# A nanobody interface with a tRNA-binding domain

The target is a tRNA-binding domain-containing protein from Actinomycetota, and the sequence used here may be just one domain of it. The binding site spans several strands and adjoining loops, where hydrophobic side chains lie beside lysines and arginines.

Target sequence: MTNEQRKPDCDPTGFFDADIRVGRVLSVEEFPEARKPAYKLKADFGPVGILQTSAQITNYRPEDLKDRLVIGVVNLGRKRIAGFTSEFLVLGSYDADGLVHLLSPEDSATPGDVIG

Starting nanobody (VHH) sequence: QVQLVESGGGLVQAGGSLRLSCAASGFPFSSYSMAWFRRAPGKEREFVAAIDKPIGRTFYTDSVKGRFTISRDHAKNTVSLQMNSLRPEDTAVYYCAADSWPTIGTWPEEWEYWGQGTRVTVSA

Predicted starting complex, target first:
Amino acid sequence: MTNEQRKPDCDPTGFFDADIRVGRVLSVEEFPEARKPAYKLKADFGPVGILQTSAQITNYRPEDLKDRLVIGVVNLGRKRIAGFTSEFLVLGSYDADGLVHLLSPEDSATPGDVIG
Amino acid sequence: QVQLVESGGGLVQAGGSLRLSCAASGFPFSSYSMAWFRRAPGKEREFVAAIDKPIGRTFYTDSVKGRFTISRDHAKNTVSLQMNSLRPEDTAVYYCAADSWPTIGTWPEEWEYWGQGTRVTVSA
């Protein structure tokens, strides 16, 4: 599938079964063990707890990420990447150069808020 | 029910070319990243190349950059590896792998599904 074509229709439960929450980035660390440039992140998802992940978003500076509200999927299970265990998937879009632009909620959102 | 079936391996002289193919079934092909790994005799599996599911970006280990090209065909549910300028050190069993996570990992345990492998022998 190219980004120029709409994906085929899917069962709506495929989307609504994902647990998507507002999170706040608590820490950003370098991830030198990753073969592709990436950061290790911890984020506060309120009642869900503090979760960690790795993300290929080094187009952002760490200071621009800390305390940022993000959108994450928190129920995809655990994924090991270069020996590090990821617990959520941070959401963003890809531009023409393949760079990630993070999704963010409005400033009034609170960590743990459900995305629907 | 998931199947990854590699083909195209064989014996080739150094400097030659081979094209490997991997036919995929049993999962939504467009929802998975695809990769090639290889295992040389007496060694562990190592990452060779991948093509990611979000936008089709390609990734290569340094020793094959410029010589190998990964591609996929969504209509045929196949991923291919064009291997040019082959060297004896490229001799290995080549494995196709698939994973649903959007980021590309280079460790074998990061990949959900594996094929049986196809043997490539590059003679001096």

All structures and outcomes described here are computed predictions, and none has been measured. Residues are numbered sequentially along each chain, not by an antibody scheme, and belong to the nanobody unless assigned to the target.

In the starting design, the CDR3 loop lies against target L89 and the stretch from target K79 to A82. CDR2 meets target Y94 and K36, while framework residue H74 reaches target M1. Each candidate is built from and compared with the current lead, which is initially this starting design.

## The CDR3 loop and its CDR2 neighbours

The first candidate carries P102W, which replaces a CDR3 proline resting against target L89. It underperforms the starting design by a wide margin in silico. No reliable bound arrangement emerges, so the new contacts are unknown. Tryptophan may be too large for the space, and losing proline's ring may also loosen the loop.

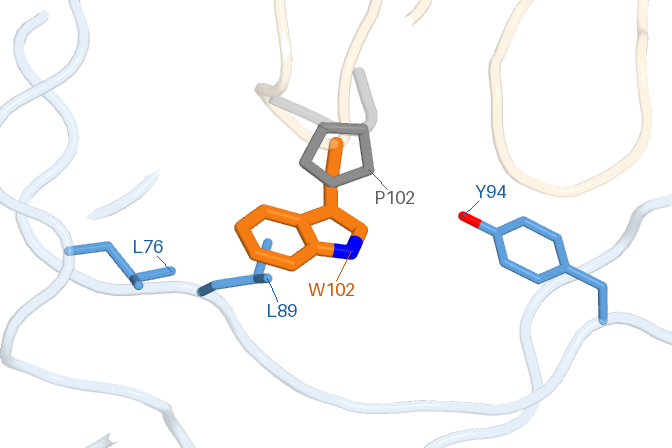
P102W is overlaid on the earlier design's pose near target L76, L89 and Y94, with the old side chain gray, the new one orange and target residues blue. Here and below, any dashes link polar atoms that lie close in one sampled model; the text follows the consensus of the predictions, so the two can differ.

The next candidate combines R57T, W101F and E110D. In CDR2, R57 hydrogen-bonds to the backbone of target G98. In CDR3, W101 lies against target L76, K79, F88 and L89, while E110 touches target R80 and I81 and hydrogen-bonds with target K79 and A82. Predicted affinity decreases. The nanobody's placement is uncertain, and although every replacement is smaller and might leave a gap, no single mutation can be blamed.

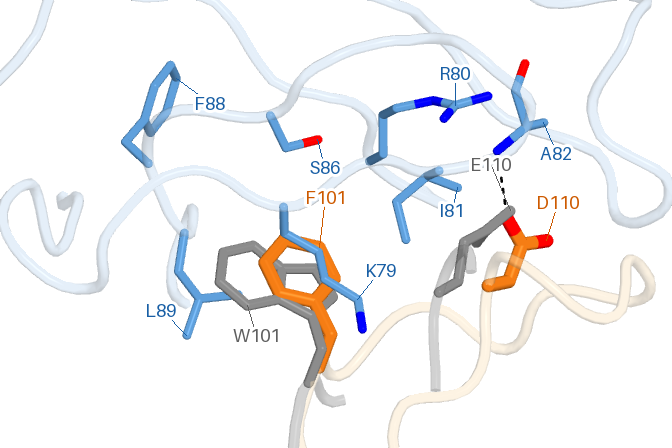
W101F and E110D are shown with target K79, I81, A82, F88 and L89.

I55M, F59I and E110T alter both loops. I55 and F59 of CDR2 contact target Y94 and K36, respectively, and E110 runs along target K79 to A82. This set is predicted to impair binding severely. Without a dependable model of the complex, one can only suggest that disturbing several separate contacts leaves too little to orient the nanobody.

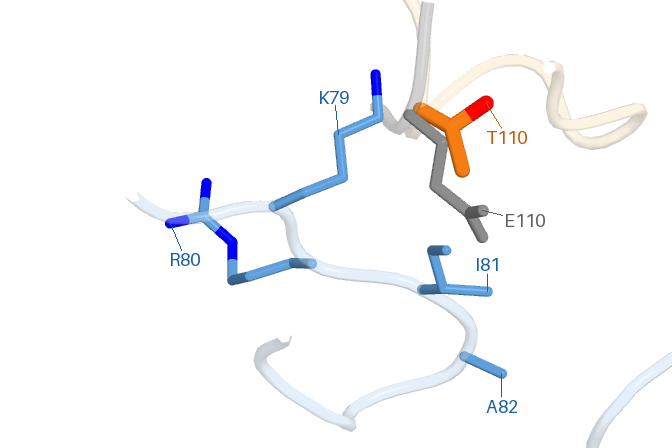
E110T is shown beside target K79, R80, I81 and A82.

Another candidate joins S30F in CDR1 with W101G and P102I. S30 only grazes target M1, whereas W101 and P102 cover the hydrophobic surface around target L89. Predicted affinity falls sharply, and the binding geometry is unresolved. Glycine removes the whole indole ring and adds flexibility, a plausible cause, though the other mutations may contribute.

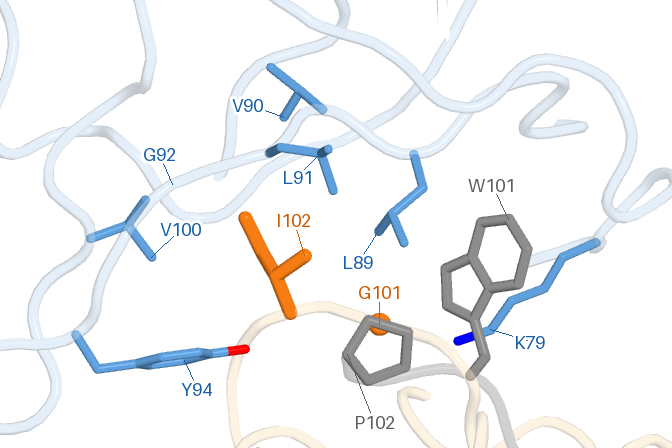
W101G and P102I are shown near target K79, L89, L91 and Y94.

R57Q changes only the CDR2 arginine that bonds to the backbone of target G98. The candidate strongly outperforms the starting design in silico and becomes the current lead. Q57 gives up that bond and merely brushes target Y94, D97 and G98. Elsewhere, D52 gains a salt bridge to target K36, W101 trades target L76 for I81, and T106 loses its hydrogen bond to target R35. Glutamine's own contacts do not explain the gain; perhaps a shorter, neutral side chain lets the loops settle more favorably.

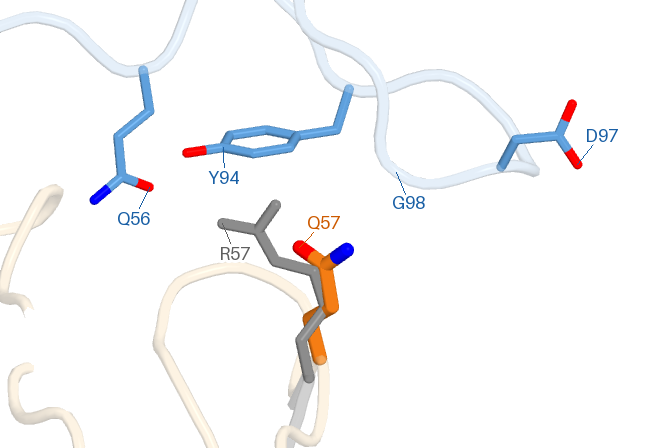
R57Q is shown with target Q56, Y94, D97 and G98.

## Around target Q56 and the K79 to A82 stretch

With Q57 in place, T103V, I104V and E110D modify CDR3. The backbones of T103 and I104 hydrogen-bond to target Q56 and K36, respectively, and E110 engages target K79, I81 and A82. The combination is predicted to impair binding. D110 preserves the glutamate's contacts, but V103 lies against target Q56 without a hydrogen bond, and V104 only skims that residue. Target K36 loses its links to both position 104 and D52. The mutations may jointly shift the loop, but their effects cannot be separated.

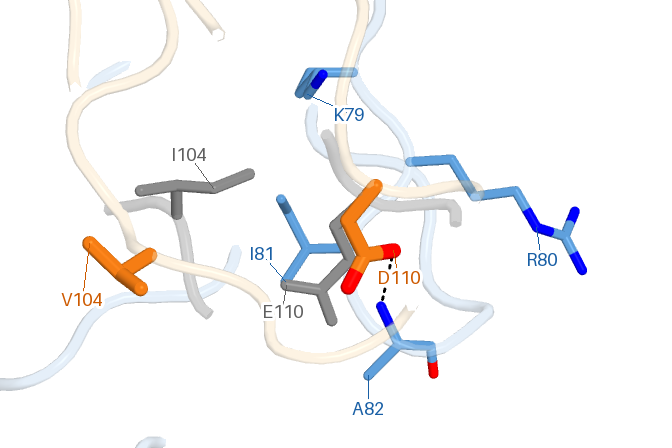
E110D and I104V are shown with target K79, R80, I81 and A82.

W101V, T103S and E110W remove a tryptophan from one part of CDR3 and add one to another. In the current lead, W101 contacts target K79, I81 and L89, T103 meets target Q56, and E110 bonds to the backbone of target A82. The candidate underperforms badly in silico and has no well-defined placement. Valine probably covers too little surface at 101, and tryptophan may be a poor fit at 110.

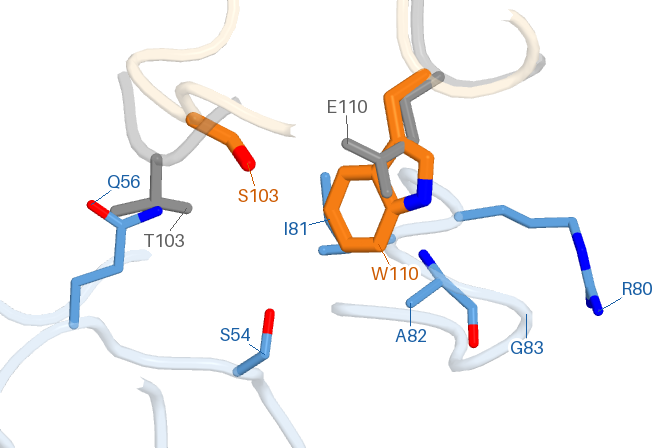
E110W and T103S are overlaid on the earlier design's pose near target Q56, R80, I81 and A82.

E110F by itself replaces the glutamate that lies on target I81 and hydrogen-bonds with target K79 and A82. The result is a large decrease in predicted affinity. No trustworthy structure is available, but phenylalanine is bulky and has no polar group to accept a hydrogen bond, which suggests that this spot needs more than hydrophobic contact.

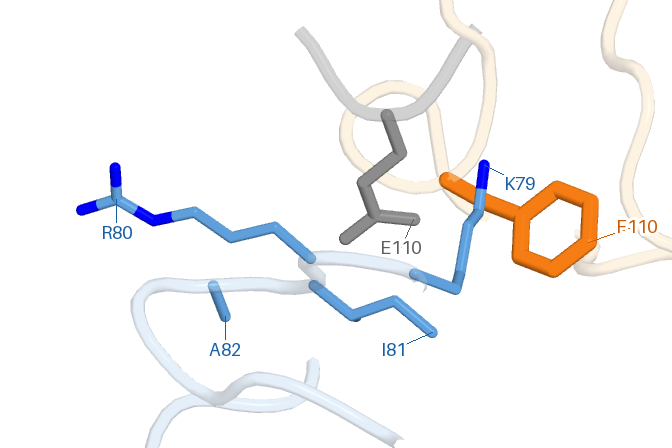
E110F is shown against target K79, R80, I81 and A82.

The next candidate carries P54I, T103D and E110D. P54 in CDR2 rests on target Y94, T103 touches and hydrogen-bonds to target Q56, and E110 meets target K79, I81 and A82. Together the mutations are predicted to improve binding, and all three join Q57 in the current lead.

Each new residue keeps its predecessor's partners, although D103 lacks the backbone hydrogen bond. W101 now also reaches target L76 and F88, and I104 settles against target K36, while the D52 salt bridge disappears. Fuller packing, or added negative charge near a basic surface, could account for the gain. E110D also appeared in unsuccessful combinations, so the credit belongs to the set.

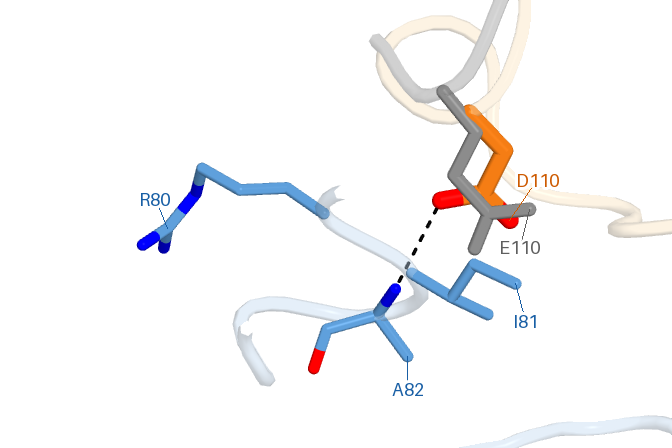
E110D is shown beside target R80, I81 and A82.

## The target's E33 to K36 loop and its surroundings

D99T, I104F and T106V all fall in CDR3. D99 forms a salt bridge with target K79, I104 touches target K36 and bonds through its backbone to target Q56, and T106 lies against target R35 and K36. Predicted affinity drops steeply. T99 and F104 make only glancing contacts, and V106 retains target R35 alone. W101 also loses target F88, and W107 loses a hydrogen bond to the backbone of target E33. Removing the charge pair is a likely contributor, though it is not tested alone.

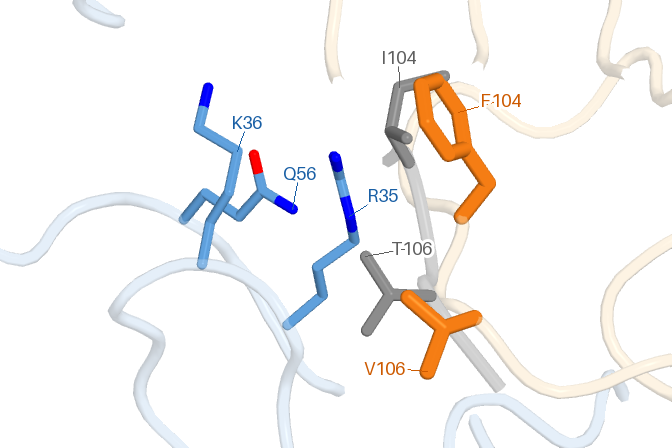
I104F and T106V are shown with target R35, K36 and Q56.

I104S, W107V and D110I come next. I104 links target K36 and Q56, W107 bonds to target E33 while lying against target R35 and A82, and D110 bonds with target K79 and A82. In silico, this candidate greatly underperforms the current lead. S104 has no stable partner, and V107 scarcely reaches target A82. I110 keeps its backbone bond to target K79 but loses the bond to target A82. The hold around that alanine probably suffers from both the missing ring and the missing carboxylate.

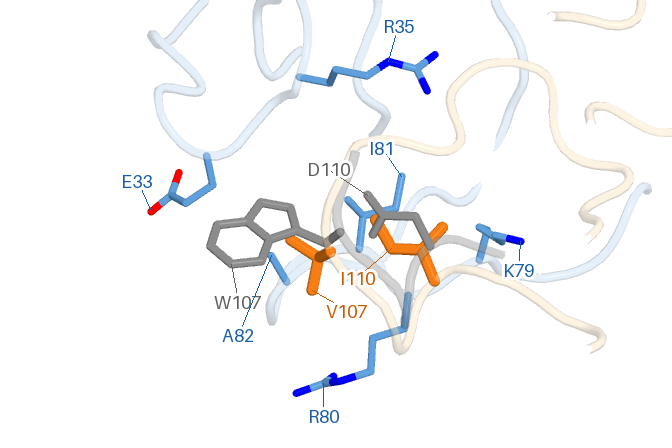
D110I and W107V are shown with target E33, R35, K79, I81 and A82.

I55L, F59G and T106I change residues that contact target Y94, target K36, and the target R35 and K36 pair, respectively. Binding is predicted to weaken. L55 moves to target N3, G59 makes only a faint contact with target R35, and I106 holds target R35 alone. I104 also loses its contacts, and W101 leaves target F88. Uncovering target K36 from several sides may be responsible, as may the reduced packing on target Y94.

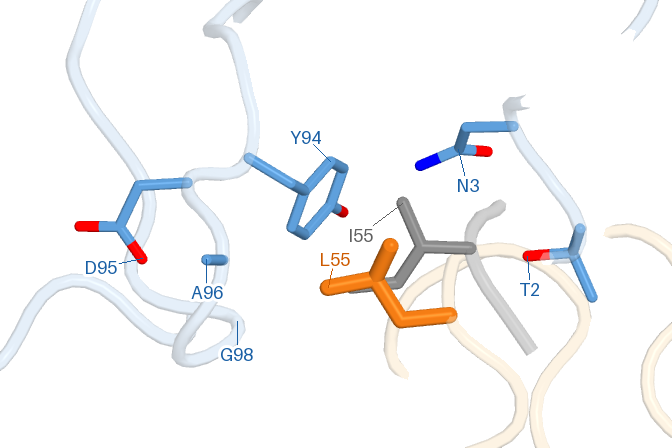
I55L is shown near target N3, Y94, D95 and G98.

## The flanks at target A82 and Y94

D110W replaces the aspartate that touches target I81 and hydrogen-bonds with target K79 and A82. This single mutation is predicted to impair binding greatly. W110 keeps the backbone bond and lies against target K79 and I81, but the bond to target A82 is gone. Farther along the loop, W107 gains packing against target E33, while W101 loses target F88 and I104 loses target K36. As with E110F, the likely lesson is that an aromatic ring cannot stand in for an acidic hydrogen-bond acceptor here.

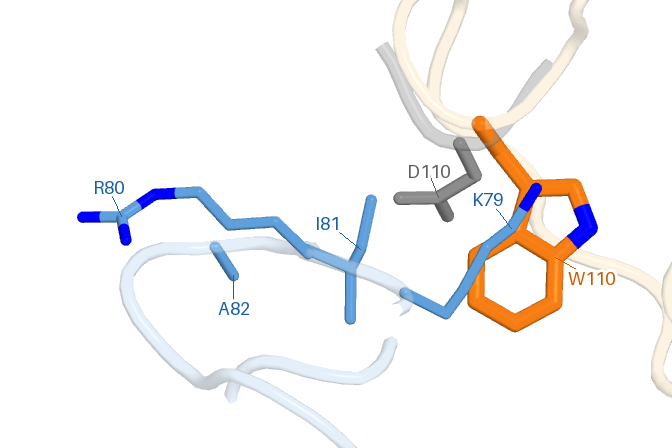
D110W is shown with target K79, R80, I81 and A82.

I54Q puts a polar amide in place of the CDR2 isoleucine resting on target Y94. Predicted affinity is essentially unchanged, and the current lead keeps I54. Q54 still lies against the tyrosine and adds a hydrogen bond to it. That bond may simply repay the cost of taking the amide out of water.

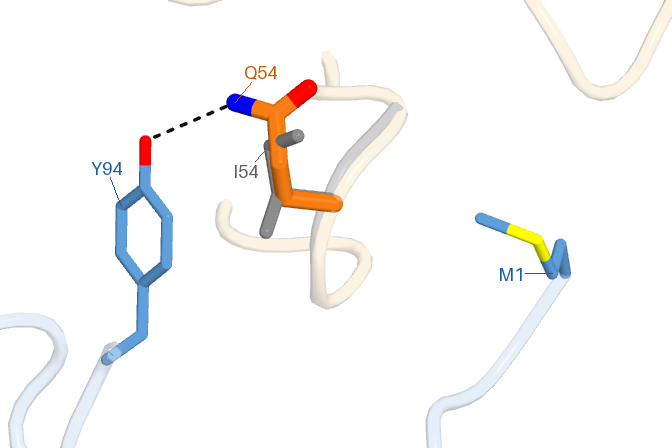
I54Q is shown beside target M1 and Y94.

## The middle of CDR3

P102G, I104P and W107E change both backbone freedom and side-chain chemistry. P102 contacts target L89, I104 meets target K36 and Q56, and W107 spans target E33, R35 and A82. The candidate underperforms heavily in silico. Neither G102 nor P104 holds a lasting contact, and W101 loses target F88. E107 still touches target A82 and forms a salt bridge with target R35, while D103 gains a hydrogen bond to target Q56. These polar additions apparently cannot make up for lost packing or altered loop shape.

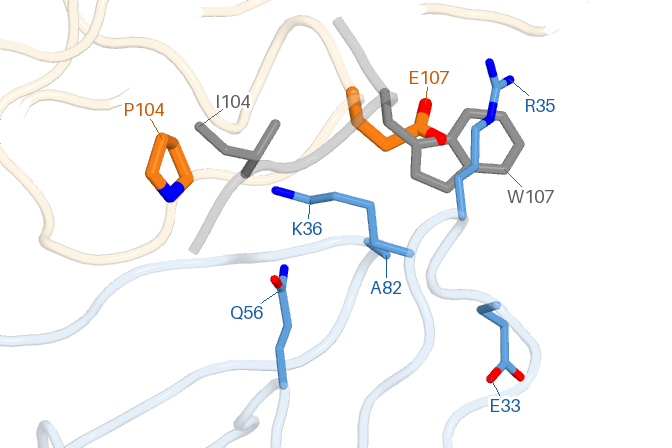
W107E and I104P are shown with target E33, R35, K36, Q56 and A82.

D103E adds one methylene group to the acidic residue lying against target Q56. The candidate performs about as well as the current lead in silico, so D103 stays. E103 touches target A55 as well as Q56 and hydrogen-bonds to the backbone of the latter. The cost of ordering a longer side chain may cancel the benefit.

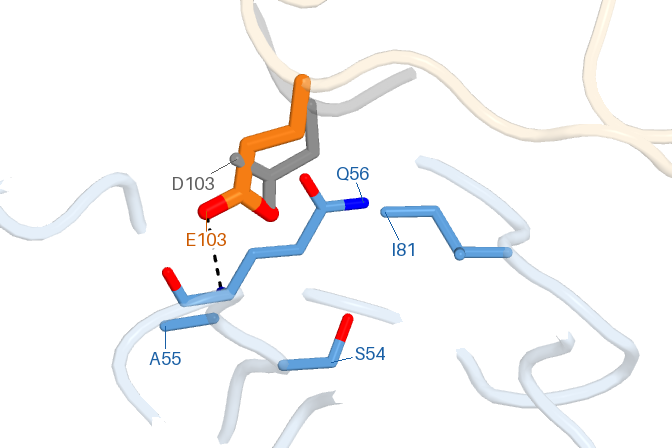
D103E is shown near target S54, A55, Q56 and I81.

K53F, W101I and D103S affect residues with very different roles. K53 in CDR2 has no consistent target partner, W101 covers target L76, K79, I81, F88 and L89, and D103 touches target Q56. A large loss of predicted affinity follows, and the complex cannot be modelled with confidence. Removal of the tryptophan is the chief suspect, since every candidate lacking it fares worse, although each also carries other mutations.

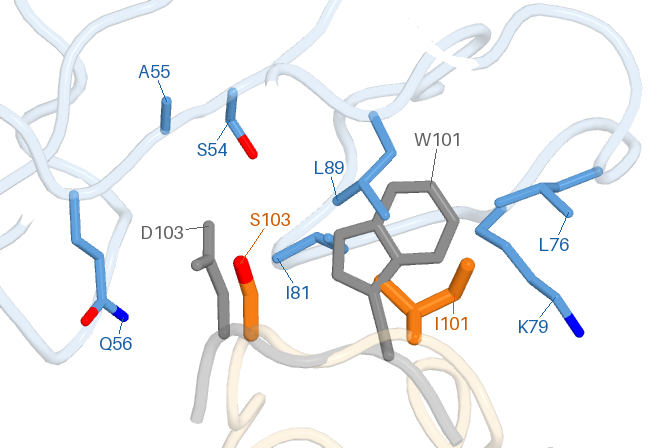
W101I and D103S are shown with target Q56, L76, K79, I81 and L89.

I104P, now on its own, replaces the residue that touches target K36 and makes a backbone hydrogen bond to target Q56. Predicted binding stays about level, and the current lead retains I104. P104 has no persistent contact, and W101 loses target F88, so these interactions seem dispensable in this setting. The earlier loss with P102G, I104P and W107E therefore probably stems from the other two mutations or from the combination.

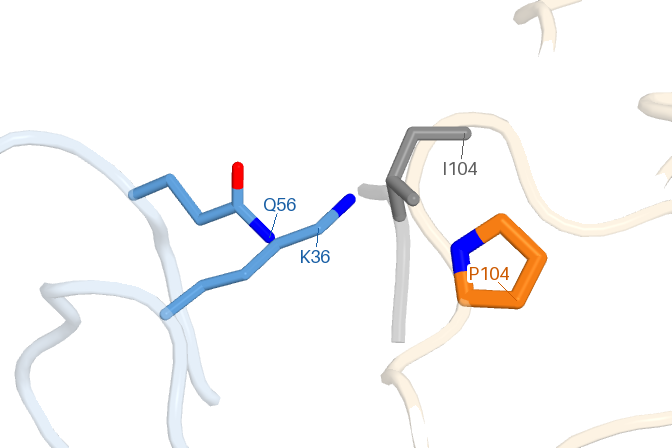
I104P is shown beside target K36 and Q56.

## What the target asks of a binder

The best design of the series carries P54I, R57Q, T103D and E110D. It far outperforms the starting design in silico, and its interface is predicted with moderate confidence.

Final sequence: QVQLVESGGGLVQAGGSLRLSCAASGFPFSSYSMAWFRRAPGKEREFVAAIDKIIGQTFYTDSVKGRFTISRDHAKNTVSLQMNSLRPEDTAVYYCAADSWPDIGTWPEDWEYWGQGTRVTVSA

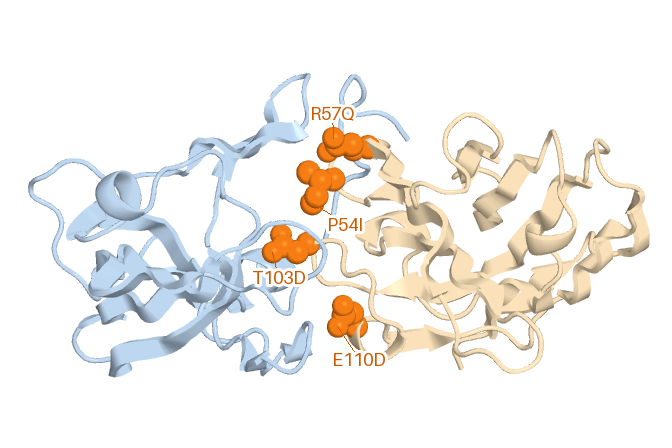
The whole final complex is shown with the target pale blue, the nanobody pale orange and the side chains that differ from the start as orange spheres.

The predictions favor an interface carried mainly by CDR3. A broad aromatic side chain, W101, covers the patch around target L76, I81 and L89, with compact P102 beside it. D99 pairs with target K79, and W107 spans target E33, R35 and A82, although the evidence for positions 99, 101 and 107 comes only from combined mutations. Position 110 is best served by aspartate or glutamate, either of which can bond to the backbone of target A82.

In CDR2, the predictions strongly favor glutamine over arginine at 57, and they are consistent with keeping hydrophobic I55 on target Y94 and aromatic F59 on target K36. There is more latitude at 54 (isoleucine or glutamine), 103 (aspartate or glutamate) and 104 (isoleucine or proline).

The changes to avoid, according to the predictions, are tryptophan at 102, bulky hydrophobic residues at 110, and combinations that shrink W101 or W107 or remove the charge at 99. An extra hydrogen bond does not by itself raise predicted affinity, so each new contact has to be weighed against what happens to the rest of the interface.